# Mutating an antibody Fv against a LysM domain-containing protein

The target, a LysM domain-containing protein: MHKHVEWDAPGSDSVLEHFANDPEQRIEPRQGDILSARYEGTIVRVKVDAWVEGTSIGEVAAIIAMDNGRRLKSHGKLALGDTVRLPDDKRALEPEPDDAEDDKE

The starting Fv, numbered sequentially along VH and along VL: VH: EVQLQQFGAELVKPGASVKISCKASGYTFTSYSMDWVKQSHGKSLEWIGDILIKIDEIVYNQKFKGKATLTVDKSSSTAYMELRSLTSEDTAIYYCARDNGDSMDHWGQGTSVTVSS VL: DIVMTQSPSSLSVSAGEKVTMSCKSSQSLLNSGTNINALAWYQQKPGQPPKLLISGASTRASGVPDRFTGSGSGTDFTLTISSVQAEDLAVYYCQNTYMKPITFGAGTKLELK

The two are predicted to dock like this:
Amino acid sequence: MHKHVEWDAPGSDSVLEHFANDPEQRIEPRQGDILSARYEGTIVRVKVDAWVEGTSIGEVAAIIAMDNGRRLKSHGKLALGDTVRLPDDKRALEPEPDDAEDDKE
Amino acid sequence: EVQLQQFGAELVKPGASVKISCKASGYTFTSYSMDWVKQSHGKSLEWIGDILIKIDEIVYNQKFKGKATLTVDKSSSTAYMELRSLTSEDTAIYYCARDNGDSMDHWGQGTSVTVSS
Amino acid sequence: DIVMTQSPSSLSVSAGEKVTMSCKSSQSLLNSGTNINALAWYQQKPGQPPKLLISGASTRASGVPDRFTGSGSGTDFTLTISSVQAEDLAVYYCQNTYMKPITFGAGTKLELK
Repeated sequence: MHKHVEWDAPGSDSVLEHFANDPEQRIEPRQGDILSARYEGTIVRVKVDAWVEGTSIGEVAAIIAMDNGRRLKSHGKLALGDTVRLPDDKRALEPEPDDAEDDKE
Repeated sequence: EVQLQQFGAELVKPGASVKISCKASGYTFTSYSMDWVKQSHGKSLEWIGDILIKIDEIVYNQKFKGKATLTVDKSSSTAYMELRSLTSEDTAIYYCARDNGDSMDHWGQGTSVTVSS
Repeated sequence: DIVMTQSPSSLSVSAGEKVTMSCKSSQSLLNSGTNINALAWYQQKPGQPPKLLISGASTRASGVPDRFTGSGSGTDFTLTISSVQAEDLAVYYCQNTYMKPITFGAGTKLELK
């Protein structure tokens, strides 16, 4: 059963807008890819199972609080491992890679 | 019946590595995360990390990053934890536990790791 | 990291007595979306692994006797045993189930006189 998620608008982080002038660089999500979105003050990472007509179906792999960078087990109606649908126009770019609150990579 | 089978004891030398297994049965292995927990004698429980098995997503407690490596074999429903560069500080009982998102609702019997000085 | 503080560190009581023990978290465990406090209680008898007693601060796990009651909200939680039995000799741990890293309290040891 898929949860319906009212994803936040990605704004300046929009993946579609980022590639608007170069659509051939936009790579269709594939099984196993990790996508990012925004949901109620969190960054949500989704591991893709399938992509169908502009929407990815996948599982919630991480929920990261934007205010402190902490990984949550759940937030709002989402929990880790939930199956969700993520439309391409709700995909967001990841924050810069020096986000070290959860990991020291 | 849900079972997490761990083997009882490992005696190892300092500087060596050990790989501990946790064989799950009685449920759909990929539907839960598997957590690992350390308990030193006379001390509380410390969470080492977990693996969200369906998607192979691993999160480590920062204290154990570089010490522990978590893996699974989905075909045998077995979770593993490898501890490297062992010291006396690693002497403890190590549990695997099934995590349903709300709690660790089933625990293995624990593997006692003793690092000889 | 969420710090879980349990008190007292030990209790010594007679069978049939009521006991309460405290667990305090350094920040709220309330999930605002579900209104569930993400806190669990475990019982660990000598020589055994921990056993889940309570999830969601107040929900007893299957097979746990009615004498065990979890209560509290936000940062302050209580485990109550209404009439202690001989088999309740154990250490009781509370656990943050809200945020990684997952953290446990230091435990409350229950001894029988």

All structures and binding effects were predicted from computer-built interfaces, not measured.

## The VH loops and target K73

The first trial changed three VH residues: K to Y at position 54, D to L at position 56 and G to P at position 101. K54 had formed a salt bridge with target E59, D56 had no stable partner, and G101 grazed target K73. The set was computed to be unfavorable, so the starting design remained the baseline. The variant could not be placed reliably, though losing the charge pair may have contributed.

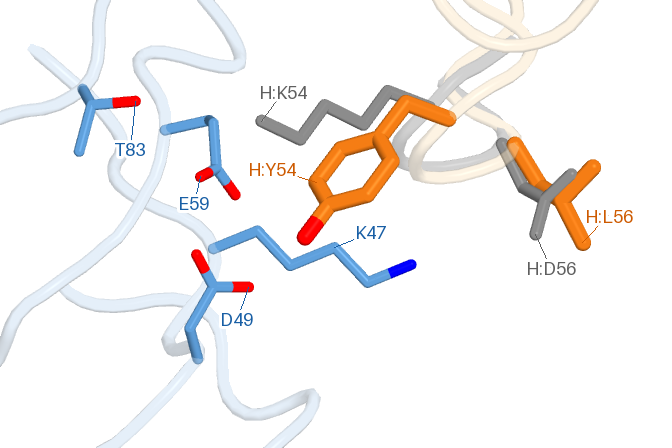
VH K to Y at position 54 and D to L at position 56, overlaid on the earlier pose near target K47 and E59, with old side chains gray, new ones orange and target residues blue. Dashes in these pictures mark polar contacts in a single prediction; the discussion ignores those that don't recur across predictions.

Trial 2 paired L to D at position 52 of VH with T to N at position 97 of VL. The leucine had rested on target L80 and G81, while the threonine only brushed target K73. Computed to be favorable, the pair became the baseline. VH D52 had no lasting contact, but VL N97 lay against target K73 and hydrogen-bonded to it, making the amide the likelier source of the gain.

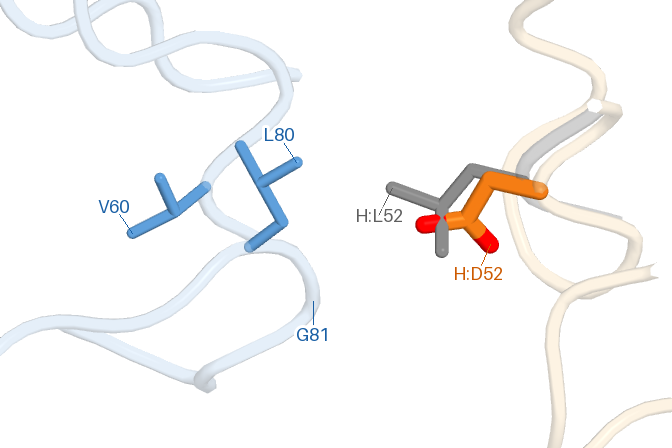
VH L to D at position 52, beside target L80 and G81.

Next came G to V at position 101 of VH, where glycine had scarcely reached target K73. This mutation was computed to be favorable and was kept. The V101 backbone hydrogen-bonded to target K73, perhaps because a branched residue steadied the loop. Meanwhile, VH D56 gained a salt bridge with target K47, and VH I55 left target E59.

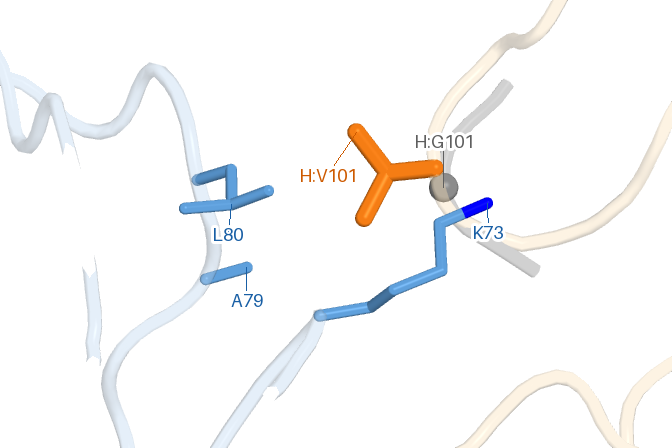
VH G to V at position 101, near target K73, A79 and L80.

Trial 4 mutated VH from I to W at position 55, D to Q at position 56 and V to G at position 101. I55 had touched target K47 and A61, D56 had paired with that same lysine, and V101 had bonded to target K73. The computed effect was strongly unfavorable, and no dependable pose emerged. Added bulk, lost charge or a looser loop could each have been responsible.

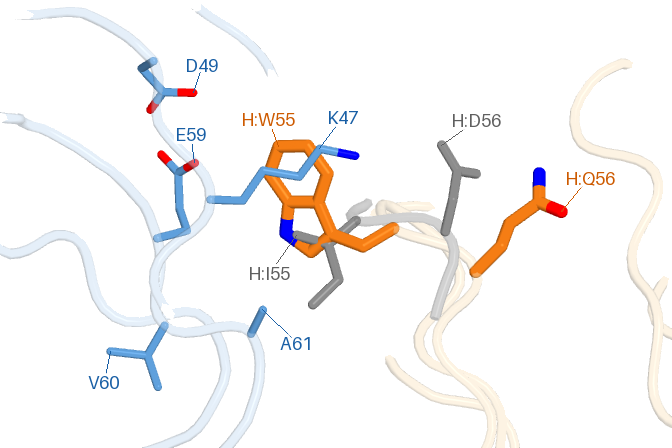
VH I to W at position 55 and D to Q at position 56, near target K47 and A61.

## Around target R70 to L72, and VH CDR1

Trial 5 altered VL: N to W at position 97, M to Q at position 99 and K to Q at position 100. N97 had bonded to target K73, M99 had lain across target R70 and L72, and K100 had paired backbones with target R71. Together they were computed to be highly unfavorable. Q100 kept that pairing and added a bond to target R70, but W97 lost the hydrogen bond and Q99 made only glancing contact. These losses, alongside rearranged VH contacts, plausibly outweighed the gain.

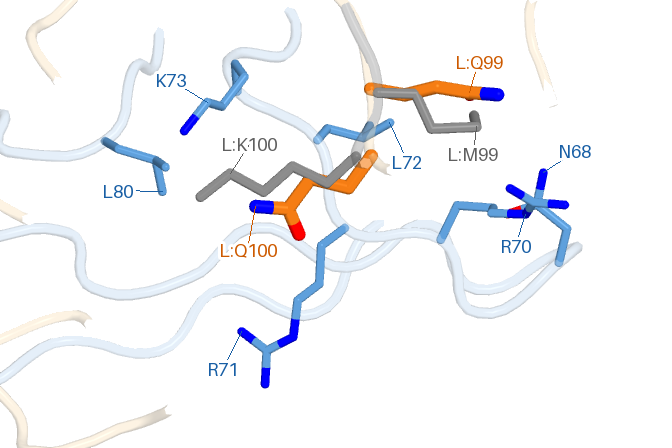
VL M to Q at position 99 and K to Q at position 100, along target R70 to L72.

In trial 6, V to I at position 59 of VH accompanied K to I at position 100 of VL. Both old residues had leaned on target R71. The result was computed to be unfavorable. VL I100 preserved its contacts, whereas VH I59 left the arginine and VL I102 lost target K73, suggesting a poorer fit.

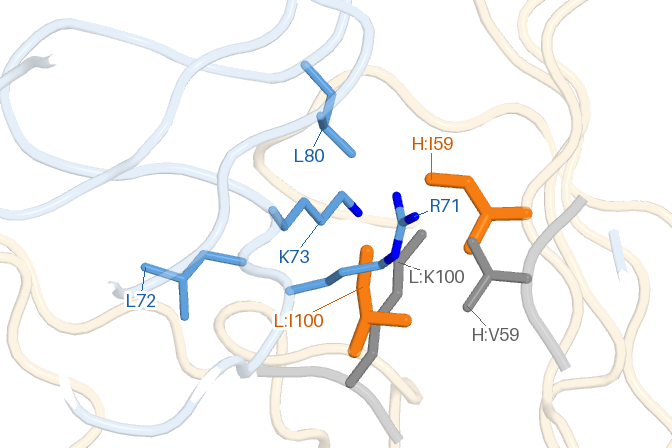
VH V to I at position 59 and VL K to I at position 100, near target R71 and L80.

Trial 7 made S to N at position 31 of VH, a site without steady target contact. It was computed to be neutral and was not kept. Asparagine also found no partner, which probably explained the indifference.

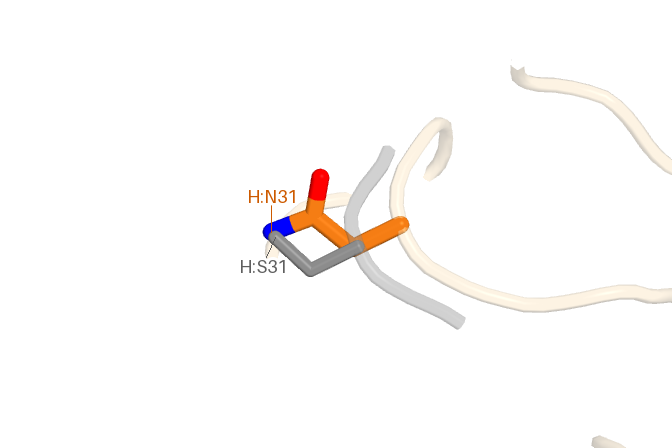
VH S to N at position 31, with no target residue close enough to draw.

Trial 8 isolated M to Q at position 99 of VL, replacing the side chain that covered target R70 and L72. Alone, it was computed to be strongly unfavorable. With no trustworthy pose, the cause remained uncertain.

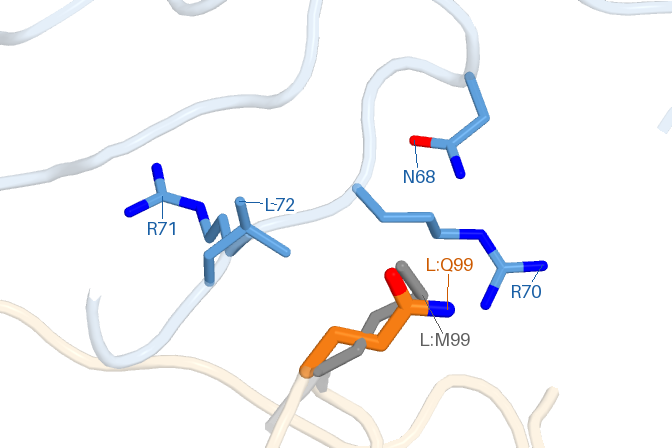
VL M to Q at position 99, overlaid on the earlier pose beside target R70 and L72.

Trial 9 combined the same VL mutation, M to Q at position 99, with T to G at position 34 and K to Y at position 100. VL T34 had skimmed target G76, and VL K100 had held target R71. This combination was computed to be favorable and became the baseline. G34 stayed marginal, Q99 retained methionine's contacts, and Y100 kept the backbone bond while spreading over target R71, L72, K73 and L80. Its broad ring may have made the glutamine tolerable, although no trial isolated the tyrosine.

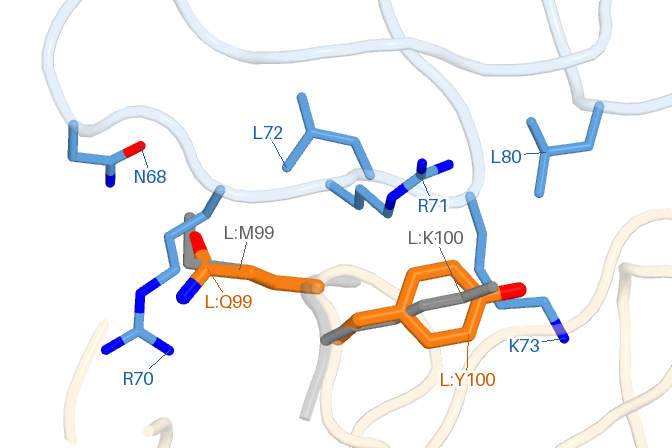
VL M to Q at position 99 and K to Y at position 100, against target R70 to K73 and L80.

## The loops facing target L72 to G76

Trial 10 introduced V to L at position 101 of VH, whose backbone had bonded to target K73. The computed outcome was unfavorable. Leucine reached target L80 but gave up that bond, so its extra length may have displaced the loop.

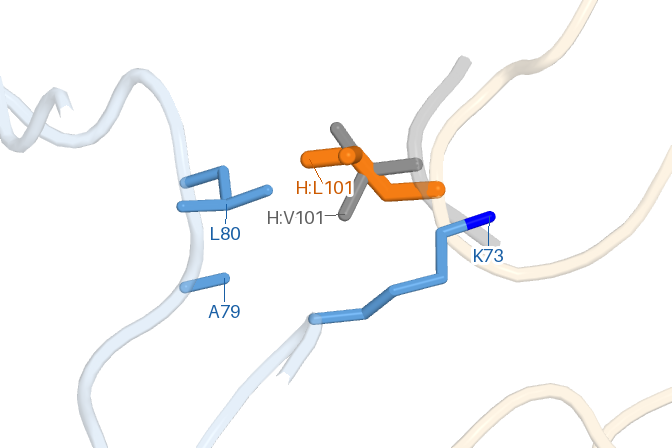
VH V to L at position 101, near target K73 and L80.

Three VL mutations followed: S to G at position 32, N to Y at position 97 and Y to S at position 98. S32 had paired backbones with target G76, N97 had bonded to target K73, and the Y98 ring had neighbored target L72. They were computed to be very unfavorable. S98 retained a backbone bond to target K73 but lost the packing, and the hydrogen bonds from VL positions 32 and 97 and VH V101 vanished. The cost was probably shared.

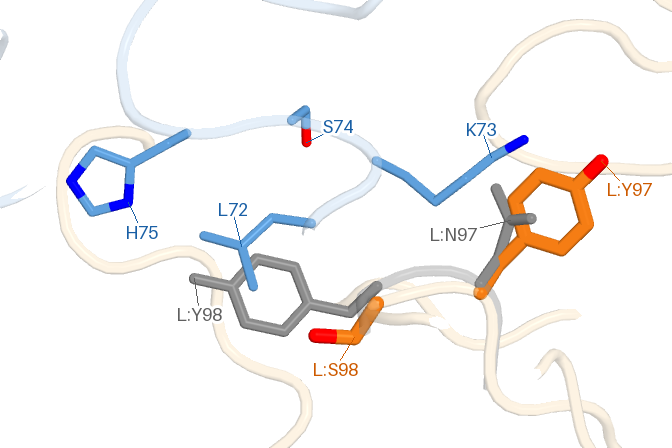
VL N to Y at position 97 and Y to S at position 98, beside target L72 and K73.

Trial 12 made D to L at position 56 of VH, plus S to T at position 32 and Y to L at position 98 of VL. The old residues had engaged target K47, G76, and L72 with K73, respectively. Computed to be neutral, the set left the baseline unchanged. Of those contacts, only the backbone bond to target K73 survived, hinting that the others were dispensable.

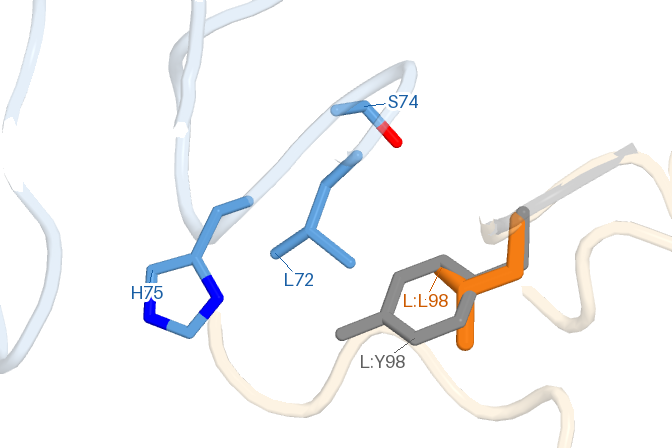
VL Y to L at position 98, near target L72, S74 and H75.

Trial 13 tested N to L at position 31 of VL. The asparagine had hydrogen-bonded to target S74 and G76 and nestled against target H75. The swap was computed to be unfavorable. Leucine merely brushed target S74, presumably because a similarly sized hydrocarbon could not replace the amide's bonds.

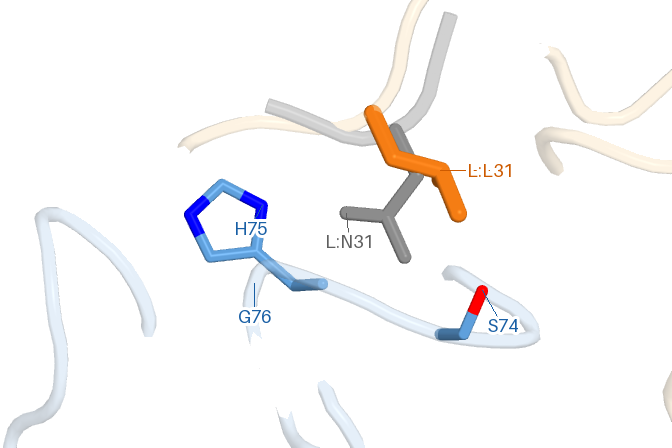
VL N to L at position 31, facing target S74, H75 and G76.

Trial 14 changed Q to I at position 99 of VL, where glutamine had rested on target R70 and L72. This was computed to be strongly unfavorable, and the complex could not be modelled with confidence. Branching near the backbone may have fitted poorly.

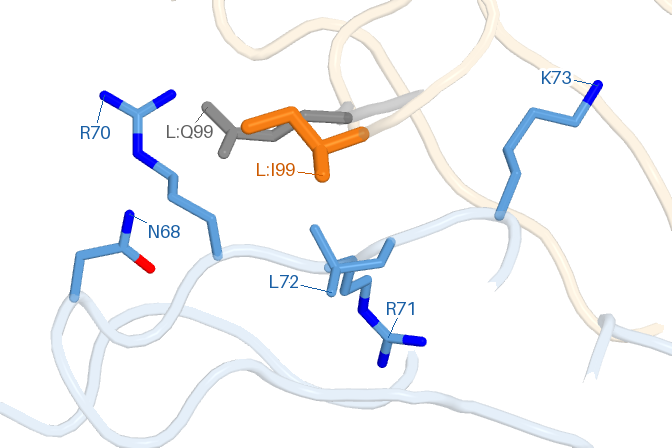
VL Q to I at position 99, overlaid on the earlier pose near target R70 and L72.

## VH CDR2 and the surrounding loops

Trial 15 made D to L at position 52 of VH, restoring the starting residue where aspartate had no stable partner. The reversal was computed to be favorable and was carried forward. Leucine again covered target L80 and G81, a patch likely better suited to a nonpolar side chain. VH I55, E57 and V101 gained packing, although the VH D56 salt bridge and V101 backbone bond disappeared. The gain in trial 2 had therefore probably come despite the aspartate.

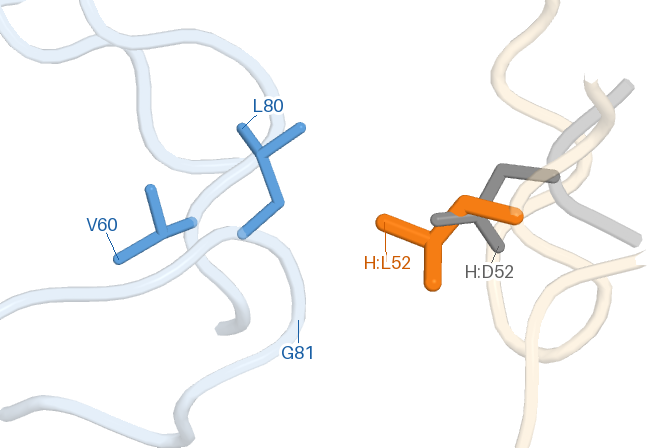
VH D to L at position 52, beside target L80 and G81.

In trial 16, A to G at position 38 of VL trimmed a residue with no lasting target contact. The computed effect was neutral, so alanine stayed. Glycine likewise made no contact, suggesting that the methyl group mattered little.

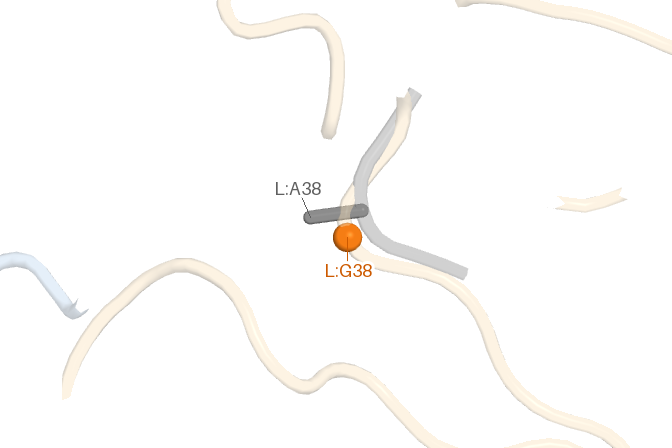
VL A to G at position 38, with no target residue near enough to show.

Trial 17 changed VH from K to R at position 54, D to Y at position 102 and S to G at position 103. Only K54 had engaged the target, at E59. The trio was computed to be unfavorable. Y102 grazed target A79, G103 had no partner, and R54 touched target E59 without forming the salt bridge, a possible cause of the decline.

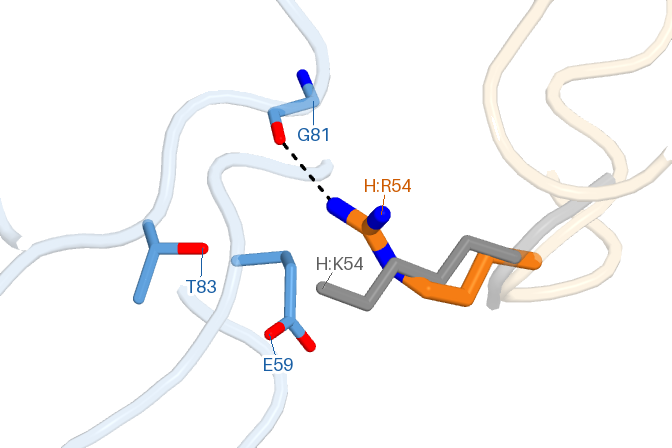
VH K to R at position 54, near target E59 and T83.

Trial 18 joined Q to E at position 99 and Y to Q at position 100 of VL. Between them, the old residues had covered target R70 to K73 and L80. The pair was computed to be unfavorable. E99 gained a salt bridge with target R70 as VL D1 lost its own, while Q100 added a bond to target R71 but released target L72 and L80. The new polar contacts apparently did not repay the lost packing.

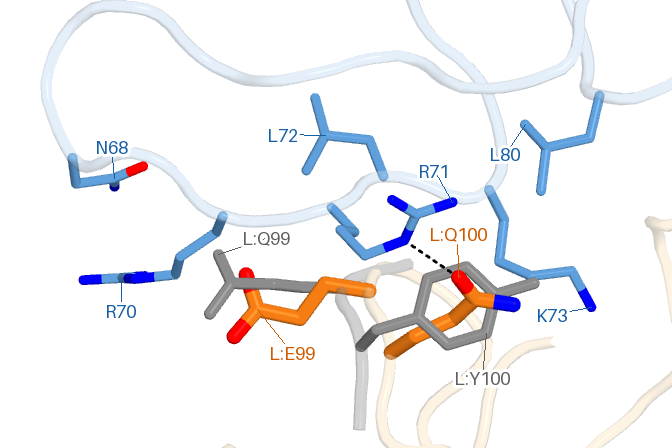
VL Q to E at position 99 and Y to Q at position 100, along target R70 to K73 and L80.

## The whole interface

The best design, from trial 15, carried VH V101 and VL G34, N97, Q99 and Y100. It was computed to be far more favorable than the start, with a confidently modelled interface.

Its sequence: VH: EVQLQQFGAELVKPGASVKISCKASGYTFTSYSMDWVKQSHGKSLEWIGDILIKIDEIVYNQKFKGKATLTVDKSSSTAYMELRSLTSEDTAIYYCARDNVDSMDHWGQGTSVTVSS VL: DIVMTQSPSSLSVSAGEKVTMSCKSSQSLLNSGGNINALAWYQQKPGQPPKLLISGASTRASGVPDRFTGSGSGTDFTLTISSVQAEDLAVYYCQNNYQYPITFGAGTKLELK

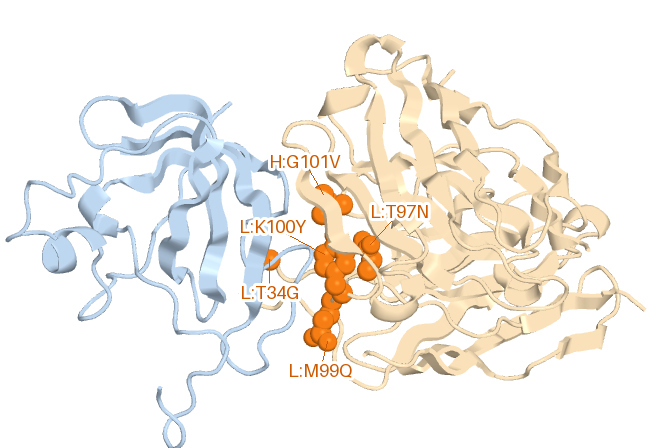
The final complex, with the target pale blue, the binder pale orange and side chains differing from the start as orange spheres.

The predictions favored a binder that gripped the target loop from R70 to G76. VL positions 98 and 100 supplied backbone pairing, ideally with a broad aromatic ring at 100, while small amides at VL 31 and 97 supplied hydrogen bonds. Unbranched side chains suited VL 99, though glutamine fared well only alongside VL Y100 and G34.

In VH, the models preferred leucine at 52 and compact valine at 101, and retained nonpolar I55 and V59. Salt bridges linked VH K54 to target E59, VH D99 to target K73 and VL D1 to target R70.

Single mutations argued against leucine at VL 31 or VH 101, isoleucine at VL 99 and aspartate at VH 52. Bulky rings at VL 97 or VH 54 and 55 were also predicted to be unfavorable, but were only ever tried in combination.